# Fitting a nanobody to an HTH bat-type domain-containing protein

The starting design is a nanobody that lays all three CDR loops against an HTH bat-type domain-containing protein, covering a largely hydrophobic patch with charged edges.

Target sequence, possibly a single domain of the protein: MWVMKLSLDSKGQFLGRMAIRHHVSMTGYPLSYYKDGKWLYLVACGFMFGREKDKKAMLRDVKKQPEFVRMETKDDFAISVTRQPLFSEPVYDGRIIRLEPVIINHKEKRHIWHLASFDKKLLMNVLVFAKKYLGAELLKLKEEKISNISITRLLPELTKKQKHALEIAINNGYYDYPKKINMETLAKMMHISYSTYQAHLKKAEGKLLPSVYKEL

Starting nanobody: EVQLVESGGGLVQPGGSLRLSCAASGRTDSIVEMAWYRQAPGKGRELVAGITIFGTPFYADSVKGRFTISRDNAKNTLYLQMNSLRPEDTAVYYCAAASPEKGWEYLDELGGYQYWGQGTLVTVSS

Backbone model:
């Protein structure tokens, strides 16, 4: 399939503006969409990440906006119907799939879209539209075979060193009870100092654990 | 900086036809959607029909199958062909246009159209 990854300006997106205003990061997966009159309706699900007061304030604010149609929440999970102007329709073609949820980072103020299609022209139409109207930057466009699709929460990407530190910790029983290895030995395996290894591992844990906790 | 001028309104018998035109001028390259709204005496403005820059039309249920919207991109002109007119179609018809630089951050109940014409009166009466 043809695969495209885009970075977009969150200020041009309804939920991006809400995320920035309220300091709440989100993941969102477009489940389905339909047209009715002048509107494109988007049925989506996702998770919210932030302080409880900020999430509550964002939910109250979202319900006041003209894009809002309906929403159900349980804890930090939401299923929603929102609407947007019909001219956004090139993005919502049934022959385009998403390989992972949209990531909305309120600090970076960027949306990440990871799209695929058998038809390269459909992705090119999205790219032209997103560049003109959504502040898009192309990160990747290539033909490749797809091995997985994630419709759940996107976990934060780890650096290569963070991922490696985590992998050897897992594979050598660091998270077992009782532990089968210590950080000093793991640091030696990577040929780095204890403090450097600890920083990589703690950063990996700090990125992953809050995200995974919401699934329990 | 977009100006919209409607024309083609008038008096017509029930079952008759009219064609409305809306000429757009100024900075028309920013327009992504155009629409016709109408306002009958004592009522609010309501959507009649619209069309995107991609040529996708949409219609109010009350006019489906009777009205046809079209756009001439070269002339920056929006058309509404109104057939099988009824007395309840009597209204002032307004042309509206939307720009993305202001439109969707500034939505209202009418859907984020920033530019409006002065209107043209359509009267359907025997």
């Amino acid at each position: 399939m043809w695969v495209m990854k885009l970075s977009l300006d969150s200020k041009g997106q309804f939920l991006g503006r809400m995320a920035i205003r309220h300091h709440v990061s989100m993941t969102g997966y477009p489940l389905s969409y339909y047209k009715d009159g002048k509107w494109l309706y988007l049925v989506a699900c996702g998770f919210m990440f932030g302080r409880e007061k900020d999430k509550k304030a964002m939910l109250r604010d979202v319900k006041k906006q003209p894009e809002f149609v309906r929403m159900e929440t349980k804890d930090d999970f939401a299923i929603s119907v929102t609407r947007q102007p019909l001219f956004s329709e090139p993005v919502y073609d049934g022959r385009i799939i998403r390989l992972e949820p949209v990531i909305i980072n309120h600090k970076e103020k960027r949306h990440i879209w990871h799209l695929a299609s058998f038809d390269k022209k459909l992705l090119m139409n999205v790219l032209v539209f997103a560049k003109k109207y959504l502040g898009a930057e192309l990160l990747k466009l290539k033909e490749e075979k797809i091995s997985n699709i994630s419709i759940t929460r996107l976990l934060p990407e780890l650096t290569k060193k963070q991922k490696h530190a985590l992998e050897i910790a897992i594979n050598n029983g660091y998270y077992d009870y009782p532990k089968k290895i210590n950080m000093e030995t793991l640091a030696k395996m990577m040929h780095i100092s204890y403090s450097t290894y600890q920083a990589h591992l703690k950063k990996a844990e700090g990125k992953l654990l809050p995200s995974v906790y919401k699934e329990l | 900086e977009v100006q919209l001028v409607e024309s083609g309104g008038g008096l017509v018998q029930p079952g008759g036809s009219l064609r409305l035109s809306c000429a757009a001028s100024g900075r028309t390259d920013s327009i992504v959607e155009m629409a016709w709204y109408r306002q009958a005496p004592g009522k609010g403005r309501e959507l009649v029909a619209g069309i995107t820059i991609f040529g996708t039309p949409f219609y109010a249920d009350s006019v489906k199958g009777r009205f046809t919207i079209s756009r001439d991109n070269a002339k920056n002109t929006l058309y509404l062909q109104m057939n099988s007119l009824r007395p309840e179609d009597t209204a002032v018809y307004y042309c509206a246009a939307a720009s993305p630089e202001k439109g969707w951050e500034y939505l209202d109940e009418l859907g984020g159209y920033q530019y409006w014409g002065q209107g043209t009166l359509v009267t359907v009466s025997s």

Numbering runs sequentially along each chain, not by an antibody scheme. Target Phe87 sits at the center, surrounded by binder Val32, Thr52, Pro100 and Trp104. Binder Phe54 covers target Pro90 and Phe129, while binder Leu107 rests against target Trp39, Pro66 and Glu67.

All structures and outcomes here are computed predictions, not measurements. A script chooses the replacements, building each variant on the best design so far, the working design.

## 1. What do Thr52Tyr, Trp104Met and Glu105Tyr do?

Binder Thr52 touches target Leu86 and Phe87, Trp104 meets target Pro85 and Phe87, and Glu105 lies against target Arg17.

Result: Binding is predicted to weaken sharply, and the nanobody cannot be placed reliably. Crowding at position 52 or losing the tryptophan ring could be responsible.

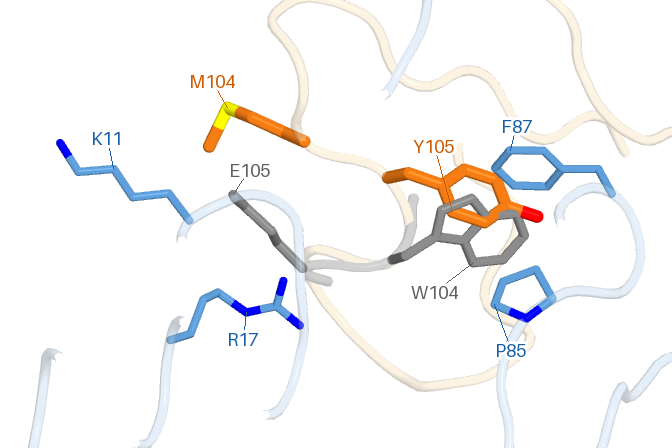
Trp104Met and Glu105Tyr, overlaid on the earlier pose near target Arg17, Pro85 and Phe87, with old side chains gray, new ones orange and target residues blue. Only one of the repeated predictions is pictured each time, with dashes for its possible hydrogen bonds; the text goes by what most predictions agree on, which may be fewer bonds.

## 2. How do Gly103Val and Asp108Gly fare?

Neither original CDR3 residue makes steady contact with the target.

Result: The pair is predicted to improve binding, and this becomes the working design. The nanobody shifts, bringing its Val103 and Ile53 against target Phe87 and its Tyr106 against target Trp39. Valine plausibly buries more of the Phe87 ring, though Gly108 may help by loosening the loop.

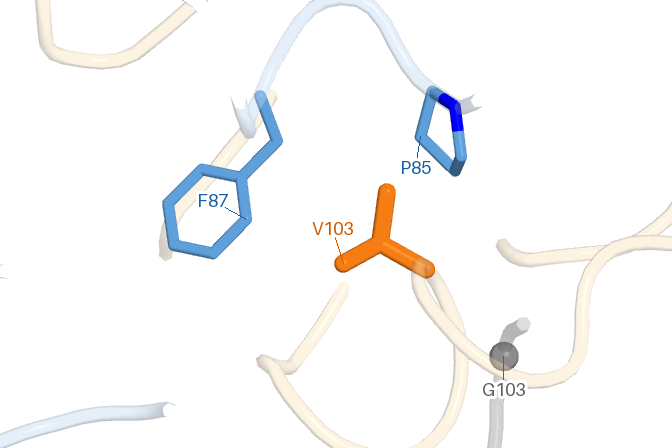
Gly103Val beside target Pro85 and Phe87.

## 3. What follows from Asp29Ser, Pro100Ala and Gln114Ala?

Of these binder residues, only Pro100 has a steady partner, now target Tyr133.

Result: These replacements are predicted to boost binding and are carried forward. Ala100 still meets target Tyr133. Binder Glu33 now hydrogen-bonds to the backbone of target Leu86 and Phe87 and rests against the latter, while binder Ile53 and Trp104 give up some hydrophobic contact. Removing a rigid proline may let the loops settle, but no replacement is tested alone.

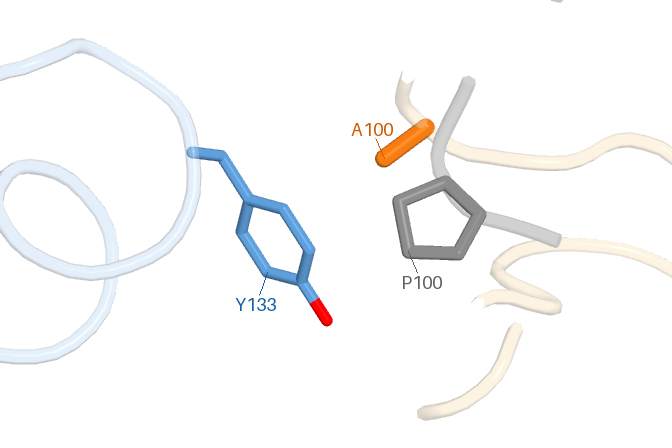
Pro100Ala beside target Tyr133.

## 4. What happens with Val32Tyr, Phe58Trp and Gly108Ala?

Binder Val32 touches target Phe87 and Tyr133, Phe58 covers target Gly37, Lys38 and Leu86, and Gly108 grazes target Pro66.

Result: The combination is predicted to be very damaging. The pose moves, Tyr32 misses target Tyr133, and binder Glu33 loses its hydrogen bonds, although Trp58 keeps the same partners. The larger side chains may disturb a close fit.

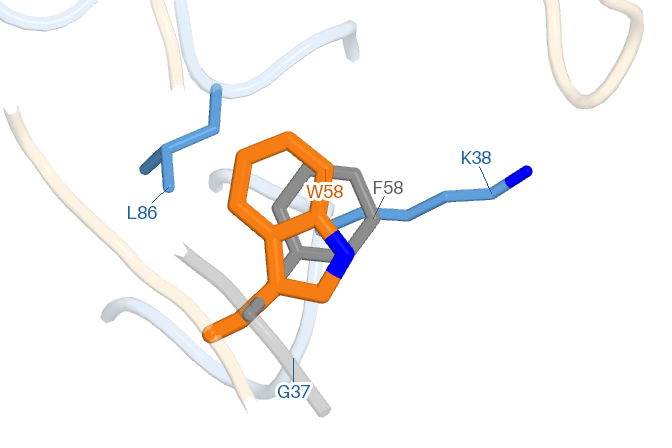
Phe58Trp near target Gly37, Lys38 and Leu86.

## 5. How do Val32Ile, Val103Ile and Trp104Arg compare?

Binder Val32 spans target Phe87 and Tyr133, Val103 meets target Pro85 and Phe87, and Trp104 lies across target Arg17, Gln84 and Pro85.

Result: This variant is predicted to diminish binding. In a shifted pose, Ile103 loses target Pro85, Arg104 finds no steady partner, and binder Glu33 loses its bonds. Arginine probably cannot replace tryptophan's broad ring, and target Arg17 may repel it.

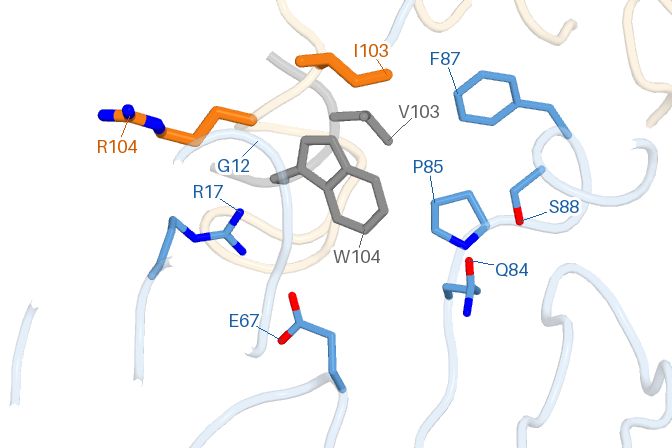
Trp104Arg and Val103Ile near target Arg17, Gln84, Pro85 and Phe87.

## 6. What comes of Thr52Val, Thr56Phe and Leu107Pro?

Binder Thr52 touches target Leu86 and Phe87, Thr56 hydrogen-bonds to target Glu89, and Leu107 nestles among target Trp39, Pro66, Glu67 and Pro85.

Result: Together they are predicted to impair binding severely, and no dependable pose emerges. Losing both threonine hydroxyls may matter, as may proline's constraint on CDR3.

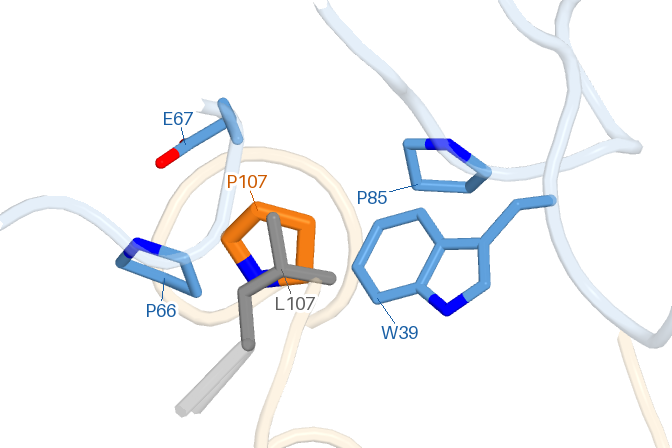
Leu107Pro among target Trp39, Pro66, Glu67 and Pro85.

## 7. What about Val103Leu and Gly111Leu?

Binder Val103 sits against target Pro85 and Phe87, while Gly111 makes a backbone hydrogen bond with target Lys38.

Result: The two leucines are predicted to weaken binding greatly. Leu103 keeps both partners, and Leu111 touches target Lys38 and Trp39, but the hydrogen bonds from binder positions 111 and 33 disappear. Extra hydrophobic contact seems a poor exchange for them.

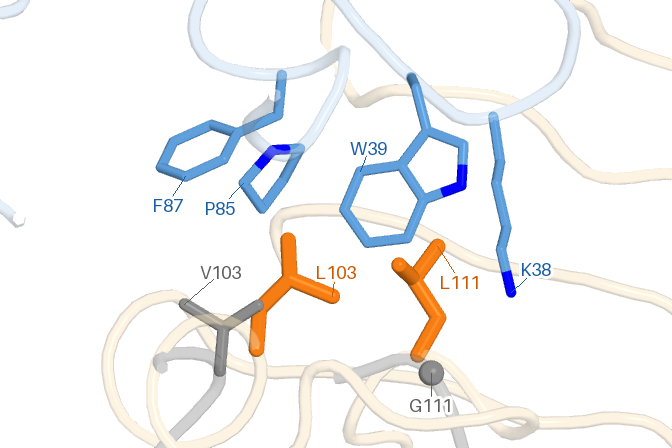
Val103Leu and Gly111Leu with target Lys38, Trp39, Pro85 and Phe87.

## 8. Where do Phe58Gly, Leu107Pro and Gly108Met lead?

Binder Phe58 covers target Gly37, Lys38 and Leu86, Leu107 occupies the patch around target Trp39, and Gly108 brushes target Pro66.

Result: Binding is predicted to diminish steeply. The nanobody moves and Met108 reaches target Glu67 and Pro85, but positions 58 and 107 lose nearly all contact, probably the main cost. Binder Glu33 gains a salt bridge with target Lys38, while binder Asp61 approaches the like-charged target Asp36.

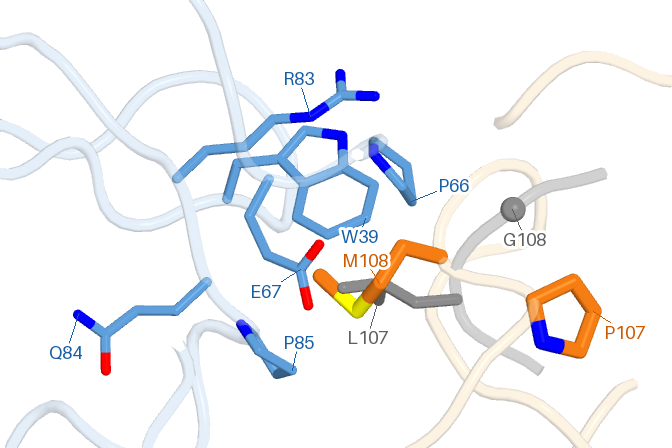
Leu107Pro and Gly108Met near target Trp39, Pro66, Glu67 and Pro85.

## 9. What do Thr52Met, Thr56His and Gly111Gln change?

Binder Thr52 adjoins target Leu86 and Phe87. Binder Thr56 and Gly111 hydrogen-bond to target Glu89 and Lys38, respectively.

Result: The set is predicted to be highly damaging, leaving the nanobody's placement uncertain. All three residues grow, perhaps beyond the room available.

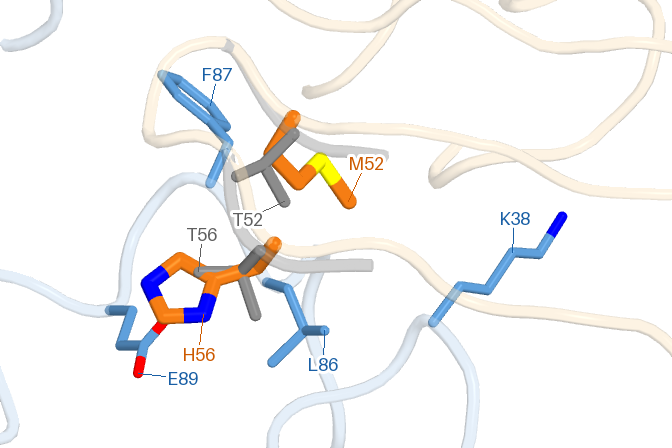
Thr52Met and Thr56His near target Leu86, Phe87 and Glu89.

## 10. How do Ala100Thr and Tyr113Arg play out?

Binder Ala100 contacts target Tyr133, and binder Tyr113 only skims target Lys38.

Result: This pair is predicted to impair binding heavily. Thr100 keeps its partner, Arg113 has no steady one, and binder Glu33 loses its bonds. The local contacts do not explain so large an effect, which may be indirect.

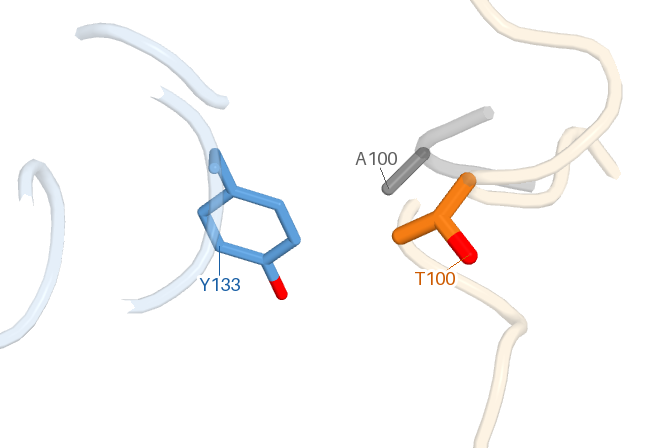
Ala100Thr beside target Tyr133.

## 11. What is the effect of Val103Met and Leu107Tyr?

Both binder residues touch target Pro85. Val103 also meets target Phe87, and Leu107 target Trp39, Pro66 and Glu67.

Result: Binding is predicted to weaken substantially. Met103 loses target Phe87, Tyr107 cedes target Glu67 to binder Trp104, and binder Glu33 loses its bonds. One or both sites may need a more compact side chain.

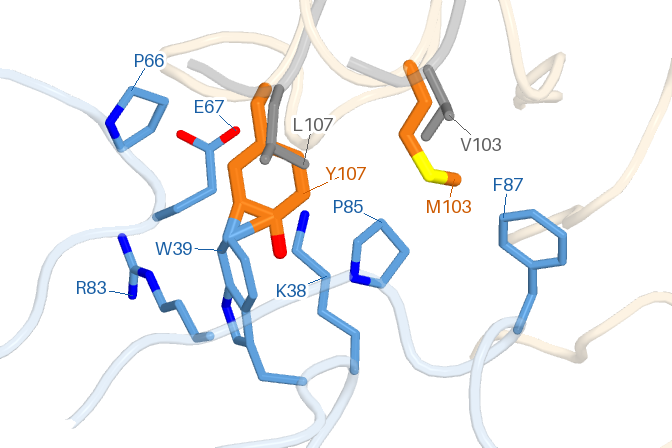
Leu107Tyr and Val103Met near target Trp39, Pro66, Pro85 and Phe87.

## 12. What do Thr52Met and Phe58Trp bring?

Both binder residues contact target Leu86, with Thr52 also against target Phe87 and Phe58 against target Gly37 and Lys38.

Result: They are predicted to diminish binding drastically, with no trustworthy pose. Every variant replacing Thr52 ends this way, even with similarly sized valine. Both its size and its hydroxyl may matter, though it never changes alone.

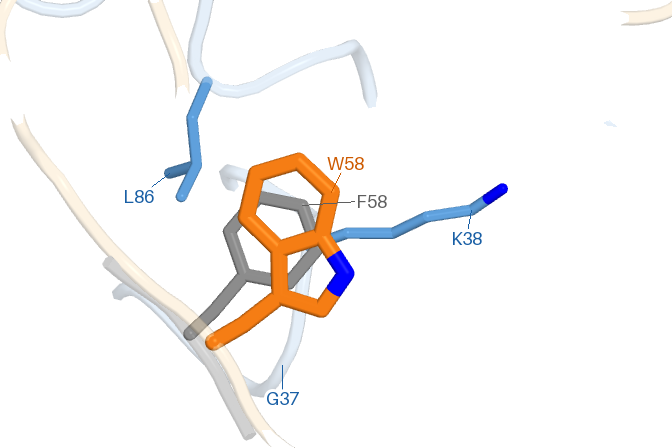
Phe58Trp beside target Gly37, Lys38 and Leu86.

## 13. How do Val32Ile, Thr56Ile and Phe58Tyr fare?

Binder Val32 touches target Phe87 and Tyr133, Thr56 hydrogen-bonds to target Glu89, and Phe58 covers target Gly37, Lys38 and Leu86.

Result: The variant is predicted to impair binding. Ile32 and Tyr58 retain their partners. Ile56 touches target Leu86 and Glu89 but has no hydroxyl to offer the carboxylate, a likely source of the loss.

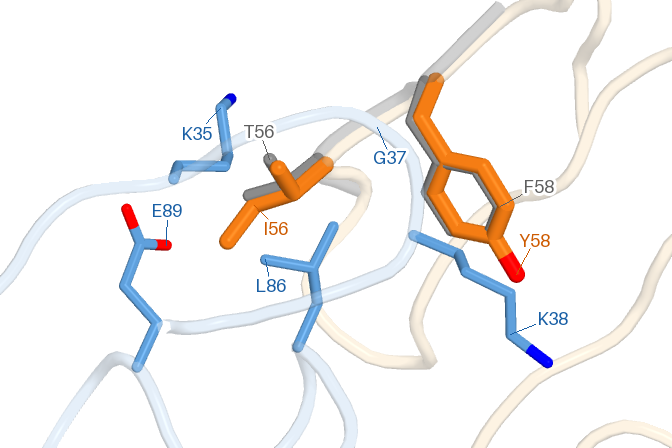
Phe58Tyr and Thr56Ile near target Gly37, Lys38, Leu86 and Glu89.

## 14. What happens with Ile53Pro, Trp104Ala and Gly111Ala?

Binder Ile53 grazes target Tyr133, Trp104 covers target Arg17, Gln84 and Pro85, and Gly111 hydrogen-bonds to target Lys38.

Result: These replacements are predicted to be severely damaging. The pose changes and Pro53 reaches target Phe87, but neither alanine holds a steady contact, and binder Glu33 loses its bonds. CDR3 has probably lost two anchors.

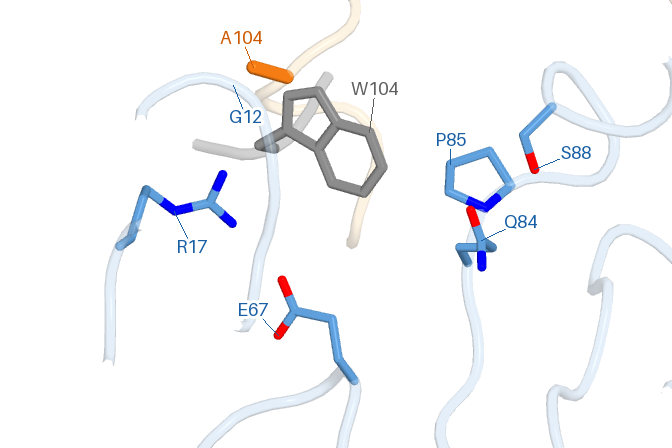
Trp104Ala near target Arg17, Gln84 and Pro85.

## What this target wants from a binder

The best design is variant 3, carrying Asp29Ser, Pro100Ala, Gly103Val, Asp108Gly and Gln114Ala. Together they are predicted to strengthen binding greatly over the start, with a confidently modelled interface.

Final nanobody: EVQLVESGGGLVQPGGSLRLSCAASGRTSSIVEMAWYRQAPGKGRELVAGITIFGTPFYADSVKGRFTISRDNAKNTLYLQMNSLRPEDTAVYYCAAASAEKVWEYLGELGGYAYWGQGTLVTVSS

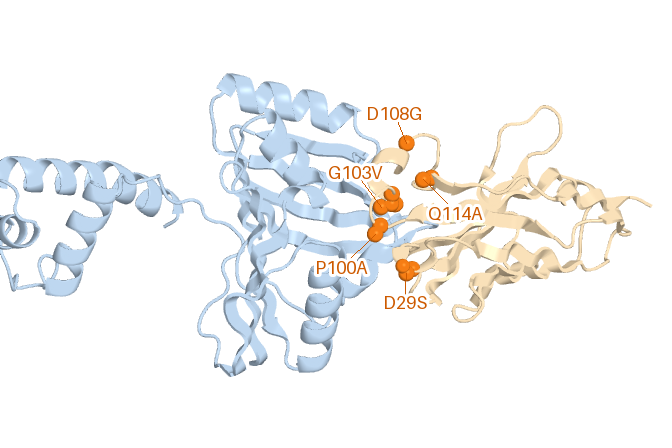
The final complex, with the target pale blue, the binder pale orange and side chains that differ from the start as orange spheres.

The predictions favor compact binder residues around target Phe87 and Tyr133: Val32, Thr52, Ala100 and Val103. Farther out, they favor aromatic surfaces at binder Phe54, Phe58 and Trp104, with aliphatic Leu107 beside target Trp39. Hydrogen bonds appear to hold this arrangement in register: binder Glu33 to the backbone of target Leu86 and Phe87, binder Thr56 to target Glu89, and binder Gly111 to target Lys38.

Because replacements come in groups, these preferences are inferences. The predictions disfavor enlarging the central residues or Gly111, stripping the rings at 58 and 104, putting proline at 107, and replacing Thr52 or Thr56. Binder Glu33 deserves particular attention: it is never replaced, yet every variant that loses its backbone bonds is predicted to bind more weakly.